# A nanobody against an Lcl C-terminal domain protein, swap by swap

The target was an Lcl C-terminal domain-containing protein from Nitrospinota, possibly one domain of a longer chain.

Target sequence: MTEQARFVDNGNGTITDNKLQLMWKKTDSFQDTKKWQNWFRGHEYMQIVNLEKFGGFDDWRFPYEDEAFSLLELDKTNKDKYGDDIYLDAVFEPGSAGVTWTEDVKESAALVVQYEDGVKVWPSQYANLNMAVRLCRNLT

The site combined a helical stretch with neighboring loops, and the binder was a nanobody (VHH).

Starting nanobody: QLQLVESGGGLVQAGGSLRLSCTASGSIYDVGWFRQGPGKEREFVAYISSSGSFTYYADSVKGRFTISRDNAKNTLYLQMNSLKSEDTAVYYCAALAGPDTPEPVWGKGTRVTVSS

This is the structural model for those sequences.
Amino acid sequence: MTEQARFVDNGNGTITDNKLQLMWKKTDSFQDTKKWQNWFRGHEYMQIVNLEKFGGFDDWRFPYEDEAFSLLELDKTNKDKYGDDIYLDAVFEPGSAGVTWTEDVKESAALVVQYEDGVKVWPSQYANLNMAVRLCRNLT
Amino acid sequence: QLQLVESGGGLVQAGGSLRLSCTASGSIYDVGWFRQGPGKEREFVAYISSSGSFTYYADSVKGRFTISRDNAKNTLYLQMNSLKSEDTAVYYCAALAGPDTPEPVWGKGTRVTVSS
Repeated sequence: MTEQARFVDNGNGTITDNKLQLMWKKTDSFQDTKKWQNWFRGHEYMQIVNLEKFGGFDDWRFPYEDEAFSLLELDKTNKDKYGDDIYLDAVFEPGSAGVTWTEDVKESAALVVQYEDGVKVWPSQYANLNMAVRLCRNLT
Repeated sequence: QLQLVESGGGLVQAGGSLRLSCTASGSIYDVGWFRQGPGKEREFVAYISSSGSFTYYADSVKGRFTISRDNAKNTLYLQMNSLKSEDTAVYYCAALAGPDTPEPVWGKGTRVTVSS
């Protein structure tokens, strides 16, 4: 079996993830909107992306914990909005929030994965400062 | 200090309807309804943006519940139709007191009991 690159940049703002059999947006919600999003506002962003059929698709969604955490790669380097190093593949657009909301919820909190250090945190669903979401979709 | 008061809870038969209200002592921004059933963790129910232009619902209530707001009265509503026994809970509203505040203010709740 020939070695296959995990990420393929499709040239249209989408990235194929061969490890998870997913597609990711190349940019996150902060890069697209220039605004931070709380968990609910991230779902508004998701609905707009789907209504506009970004990349020709209308099934974009929040990642789950394991999907979001899989993007943490300690041997990879990217830059967040502040120019700080994050453990994210360079195929993703530099200048992201460096975190992502997930669809994992508990009480009035939701899970966030941070790419600067791989820490998983449970902020309030209403927290917005420095928060963004990177959308994904199933390939099929 | 912002205060939220829920009302409209009560006993209702399955298949029935109920309308909850949440009145704020001042202006509120993004606001939602949460609920806590017997022996369960509190869970999200419905959310509405400060302008009312965006609404979002938990899957368990989508199509049955409608959130709305009247900003002139600083009041939020939850219309609950086709009620089921699993909707039995204390319902709380939670609102942002400012556009960028990181934590909501919580009401003390109103009890809804759905009987079979």

Residue numbers run sequentially along each chain and follow no antibody scheme. The target's helix presented Trp39, Phe40, Arg41, His43 and Glu44, while its loops supplied Asn38, Glu107, Ser108 and the segment around Tyr126. Nothing was measured experimentally: all structures and binding effects were computational predictions. In each round, a script edited the current lead, the best design so far, and the variant was compared with that lead.

## Round 1: V31W, F54H and Y56K

Binder Val31 only grazed target Tyr126. Binder Phe54 lay against target Phe40, His43 and Glu44, while binder Tyr56 rested on target Trp39 and His43 and hydrogen-bonded to the latter. When V31W, F54H and Y56K were made, the nanobody was predicted to bind far worse.

No reliable pose emerged. Replacing two large aromatic side chains with more polar ones may have loosened the hold on the helix, but the three swaps could not be judged separately.

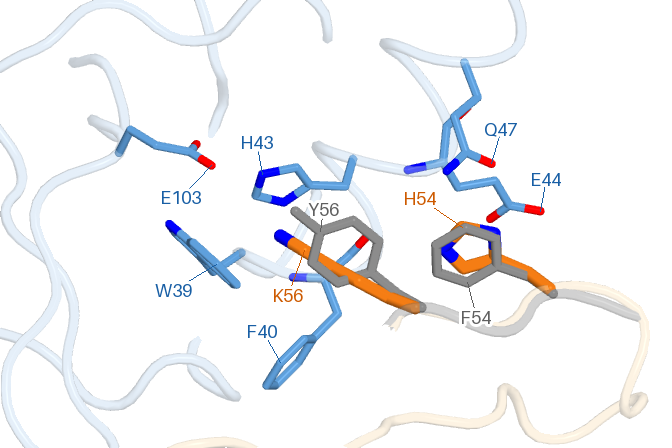
F54H and Y56K, laid onto the earlier design's pose, with old side chains gray, new ones orange, and target residues including Trp39, Phe40, His43 and Glu44 blue. Only one of the repeated predictions is pictured each time, with dashes for its possible hydrogen bonds; a bond that most other predictions lack is treated as absent in the text.

## Round 2: F54R

F54R replaced the binder ring that covered target Phe40, His43 and Glu44. The computed binding verdict was strongly unfavorable.

The variant could not be placed with confidence. Although arginine might in principle pair with target Glu44, this patch probably suited a flat, nonpolar ring better than a flexible, charged chain.

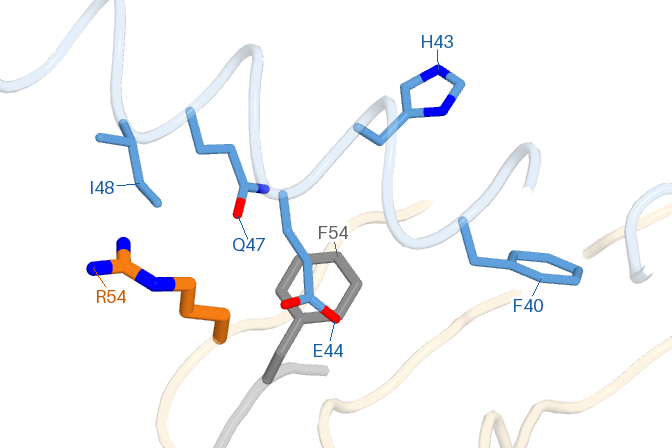
F54R beside target Phe40, His43, Glu44, Gln47 and Ile48.

## Round 3: Y47S and E103N

Binder Tyr47 hydrogen-bonded to target Asn38 and contacted target Phe40 and Tyr126, whereas binder Glu103 only brushed target Ser124. In this binder, Y47S with E103N reduced predicted binding.

Ser47 reached only target Phe40, Asn103 had no steady partner, and binder Gly32 lost its backbone hydrogen bond to target Tyr126. New helix contacts elsewhere did not compensate. Losing a ring that spanned two target aromatics was a likely cause, though neither swap was isolated.

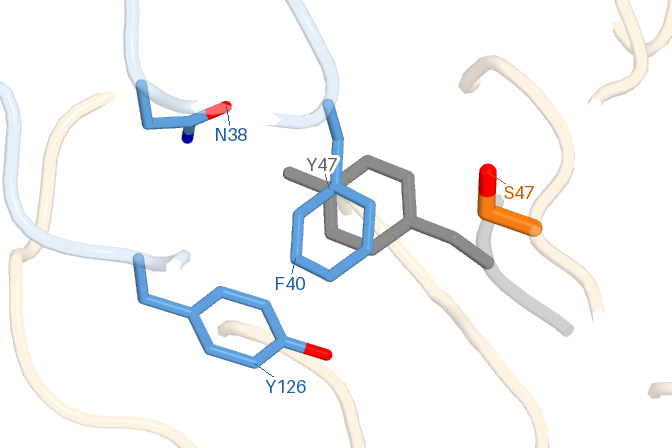
Y47S with target Asn38, Phe40 and Tyr126.

## Round 4: D30N and G32V

Binder Asp30 formed a salt bridge with target Arg41, and the backbone of binder Gly32 hydrogen-bonded to target Tyr126. D30N and G32V within the binding region were predicted to disfavor binding heavily.

Neutral Asn30 only skimmed target Arg41 and Tyr126. Val32 pressed against target Phe40 and Tyr126 without the hydrogen bond, and binder Phe34 lost contact with that tyrosine. Crowding by valine, loss of the charge, or both could have been responsible.

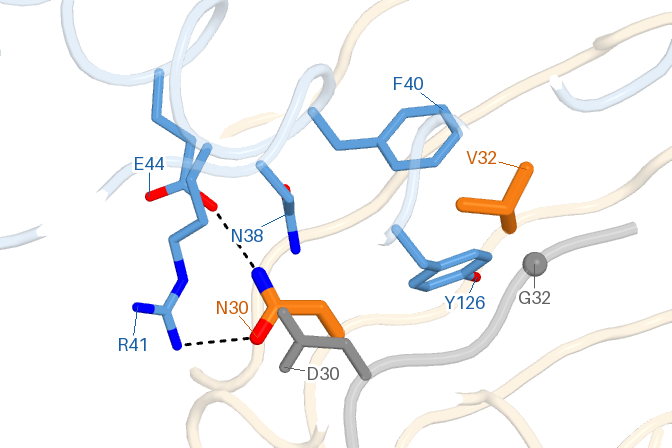
D30N and G32V among target Asn38, Phe40, Arg41, Glu44 and Tyr126.

## Round 5: Y47M

Y47M changed only the binder tyrosine that touched target Asn38, Phe40 and Tyr126. Where this swap was made, the modelled affinity slipped.

Met47 kept only the contact with target Phe40, and binder Ala94 no longer packed against target Tyr126. Taken with the serine variant, this suggested that the position needed the breadth of a ring, and that being nonpolar was not enough.

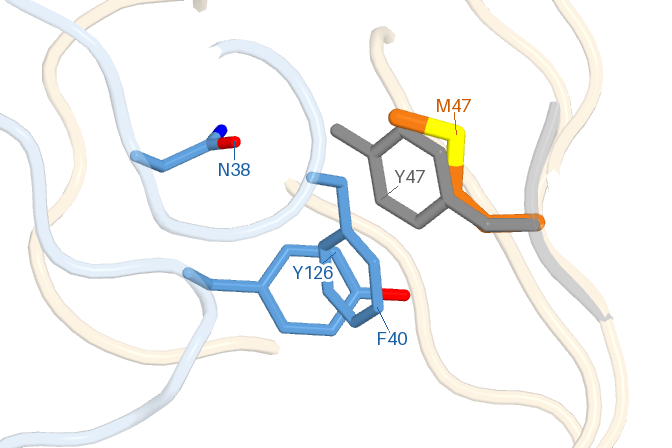
Y47M near target Asn38, Phe40 and Tyr126.

## Round 6: D30W

D30W put tryptophan in place of the binder aspartate paired with target Arg41. The modelled interface after this swap was plausibly far less stable.

With no dependable pose, there were no new contacts to inspect. A bulky indole probably fitted poorly beside the arginine and offered no complementary charge in return.

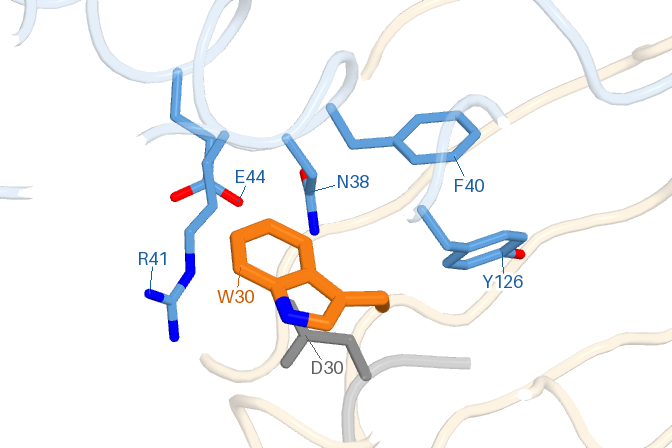
D30W with target Asn38, Phe40, Arg41, Glu44 and Tyr126.

## Round 7: P104M

Binder Pro104 sat against target Tyr126. When P104M was made, the nanobody was expected to bind worse.

Met104 still touched that tyrosine, but binder Ala94 stopped packing against it. Proline's compact, rigid ring may have shaped the binder loop around the tyrosine in a way that flexible methionine could not.

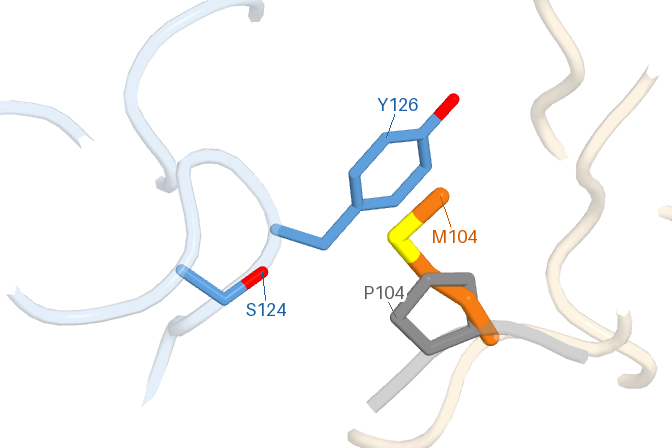
P104M beside target Ser124 and Tyr126.

## Round 8: S49W and Y56T

Binder Ser49 scarcely reached target Arg41, while binder Tyr56 engaged target Trp39 and His43. For S49W with Y56T, the predicted binding verdict was strongly unfavorable.

The complex had no trustworthy arrangement. Tryptophan may have lacked room, and threonine was probably too short to replace tyrosine, but this round could not divide the blame.

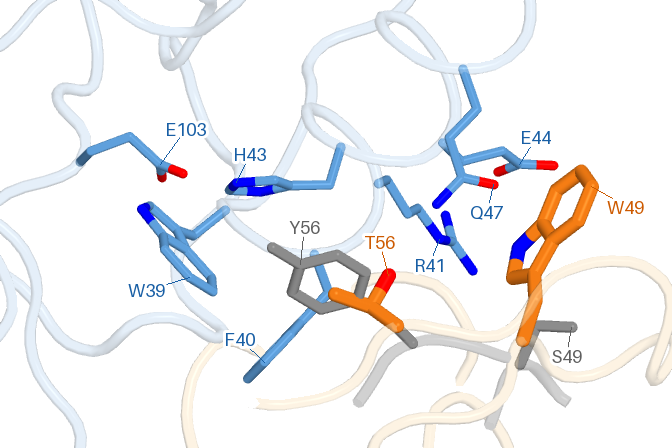
S49W and Y56T with target residues including Trp39, Phe40, Arg41 and His43.

## Round 9: S50E

Binder Ser50 made only glancing contact with target Arg41. In this binder, S50E boosted predicted binding, and the variant replaced the starting design as the current lead.

Glu50 also hardly touched the arginine, so the contacts did not explain the gain. Longer-range attraction between opposite charges was one possibility.

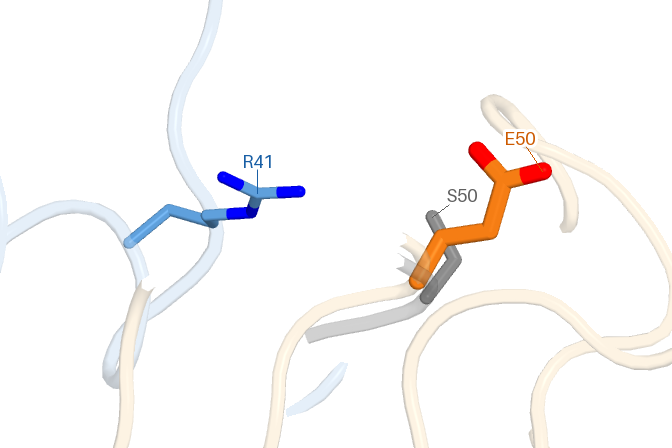
S50E near target Arg41.

## Round 10: D30E, E50S and P102Q

Binder Asp30 held its salt bridge to target Arg41, binder Glu50 lay at that arginine's fringe, and binder Pro102 grazed target Tyr126 and Ala127. Together, D30E, E50S and P102Q were predicted to favor binding. All three were carried forward, undoing the previous swap.

Gln102 lay against target Ala127 and Leu129, hydrogen-bonded to the backbone of target Asn128 and Leu129, and made a further hydrogen bond to Asn128. Glu30 rested on target Tyr126 without the salt bridge, and Ser50 had no steady contact. Binder Arg42 gained a salt bridge to target Glu107, while binder Tyr47 let go of target Asn38 and Tyr126, and binder Phe54 of target Phe40.

Glutamine's amide can both donate and accept hydrogen bonds, a good match for exposed loop backbone. That was a plausible source of the gain, although no variant tested it alone.

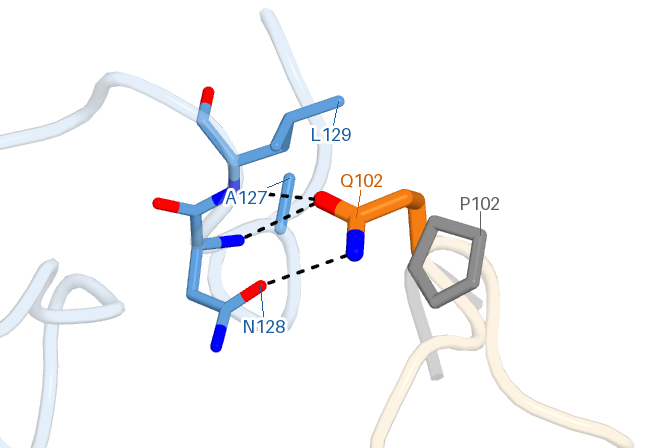
P102Q with target Ala127, Asn128 and Leu129.

## Round 11: L96M

Binder Leu96 leaned on target Tyr126. Where L96M was made, predicted affinity was roughly preserved, and the current lead kept its leucine.

Met96 touched the same tyrosine. Among other shifts, binder Tyr47 regained contact with it while binder Ala94 lost its backbone hydrogen bond to it. Either nonpolar side chain apparently served here.

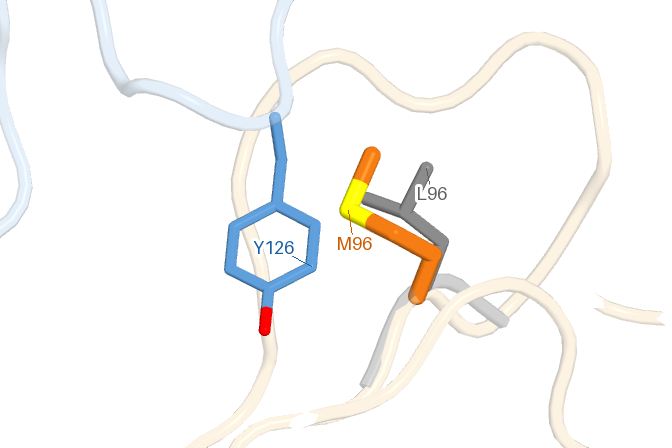
L96M beside target Tyr126.

## Round 12: E30I and V31I

Binder Glu30 lay against target Tyr126, which binder Val31 only brushed. After E30I and V31I, the computed interface was plausibly much less stable.

Both isoleucines kept those contacts, but binder Gln102 lost its packing against target Ala127 and Leu129, while binder Phe34, Arg42 and Phe44 gained contacts. Two adjacent branched side chains may have shifted the nanobody's seating, and removing an acid near target Arg41 may also have mattered.

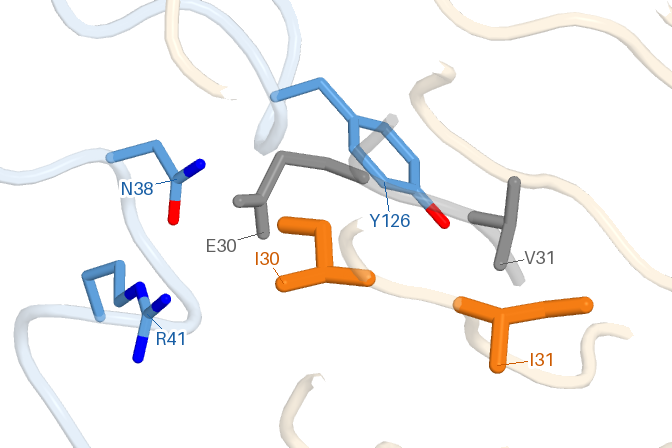
E30I and V31I with target Asn38, Arg41 and Tyr126.

## Round 13: Y56T

Y56T, now on its own, removed the binder ring that covered target Trp39 and His43 and the hydrogen bond to the histidine. With this swap, the nanobody was predicted to bind worse.

Thr56 only skimmed target Phe40 and Gln47. Binder Phe44 and Phe54 picked up target Trp39 and His43, respectively, and binder Glu30 paired with target Arg41, but these gains apparently could not replace tyrosine's reach and polar tip.

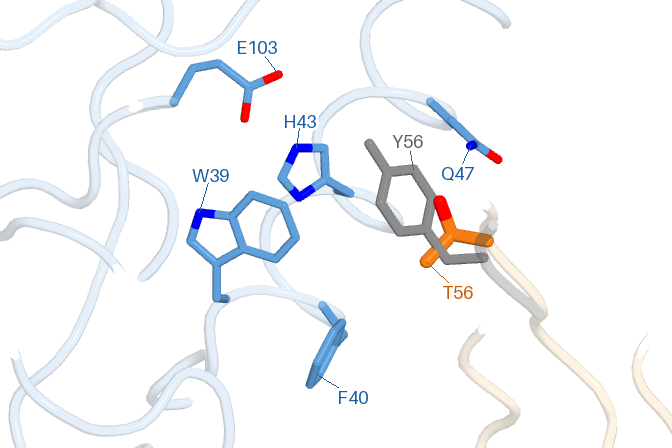
Y56T with target residues including Trp39, Phe40, His43 and Gln47.

## Round 14: V31G and Y47F

In the current lead, binder Val31 grazed target Tyr126, and binder Tyr47 touched only target Phe40. For V31G with Y47F, the computed binding verdict was favorable, and both swaps were carried forward.

Phe47 contacted target Phe40, Arg41 and Tyr126, while Gly31 remained peripheral. Binder Glu30 left target Tyr126 for a hydrogen bond to target Asn38 and a salt bridge to Arg41. Binder Arg42 lost its salt bridge, and binder Ala94 its hydrogen bond.

The ring at binder position 47 thus seemed to matter more than its hydroxyl, and glycine may have freed the neighboring glutamate to turn. Neither swap could be credited alone.

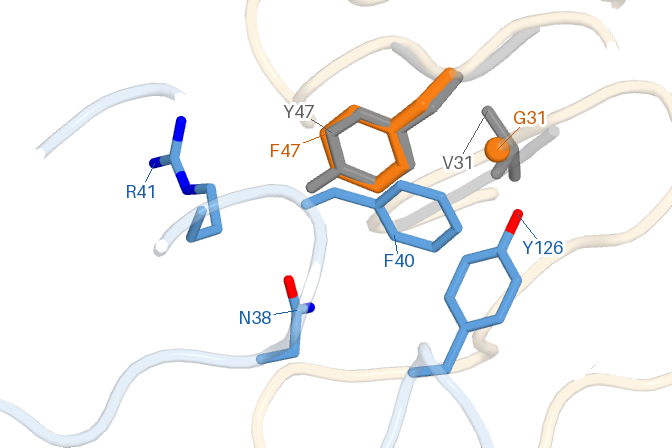
V31G and Y47F among target Asn38, Phe40, Arg41 and Tyr126.

## Round 15: G32I and E103S

Binder Gly32 hydrogen-bonded through its backbone to target Tyr126, and binder Glu103 scarcely met target Ser124. In this binder, G32I with E103S sharply reduced predicted binding.

Ile32 pressed on target Phe40 and Tyr126 without the hydrogen bond, and Ser103 only brushed the tyrosine. Binder Phe47 and Ala94 both lost contact with it, and binder Gln102 with target Ala127. As in round 4, a branched side chain at position 32 seemed to displace its neighbors, although both tests included a second swap.

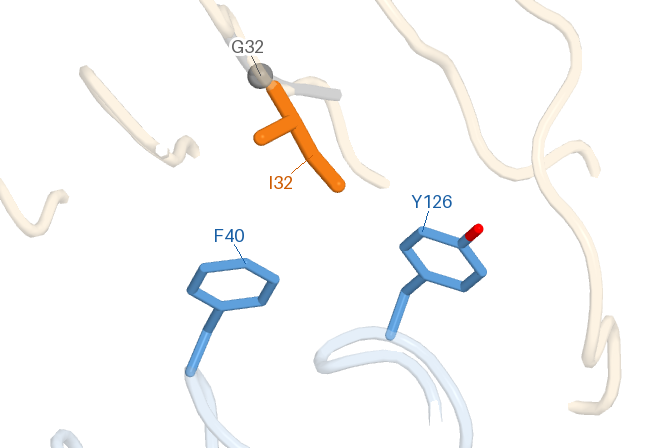
G32I with target Phe40 and Tyr126.

## The final design: D30E, V31G, Y47F and P102Q

The best design overall came from round 14. It was predicted to bind far better than the starting nanobody, and its interface was modelled with confidence.

Final nanobody: QLQLVESGGGLVQAGGSLRLSCTASGSIYEGGWFRQGPGKEREFVAFISSSGSFTYYADSVKGRFTISRDNAKNTLYLQMNSLKSEDTAVYYCAALAGPDTQEPVWGKGTRVTVSS

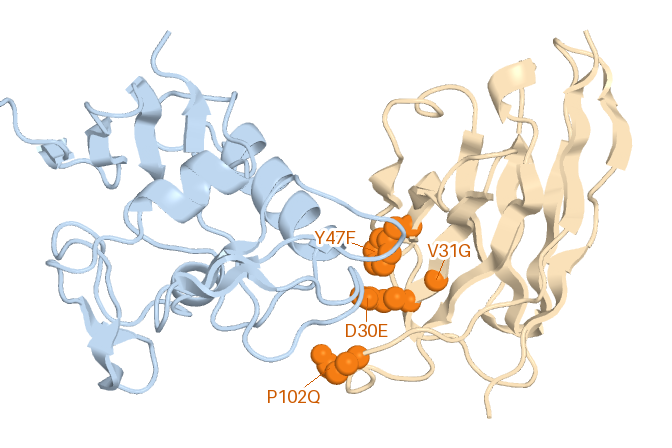
The whole final complex, with the target pale blue, the binder pale orange, and side chains that differ from the start as orange spheres.

## What this target wanted from a binder

The predictions favored close packing around target Phe40 and Tyr126. Binder Phe47 spanned both, binder Phe44 met the phenylalanine, and binder Phe34, Ala94, Leu96 and Pro104 surrounded the tyrosine. Here the binder did best with an aromatic ring at 47, proline at 104 and glycine at 32, while 96 accepted leucine or methionine. Along the target helix, the predictions favored keeping binder Phe54 and Tyr56.

Polar contacts completed the best model: an acid at binder position 30 facing target Asn38 and Arg41, with glycine beside it, and glutamine at 102 reaching the target loop from Ala127 to Leu129. These residues arrived in combined swaps, so their separate contributions remained uncertain.

The predictions argued against bulky nonpolar residues at binder position 30, branched side chains at 32, arginine at 54, and removing the rings at 47 or 56. They also showed that new contacts could accompany a worse design, so each swap had to be judged by what its neighbors lost as well.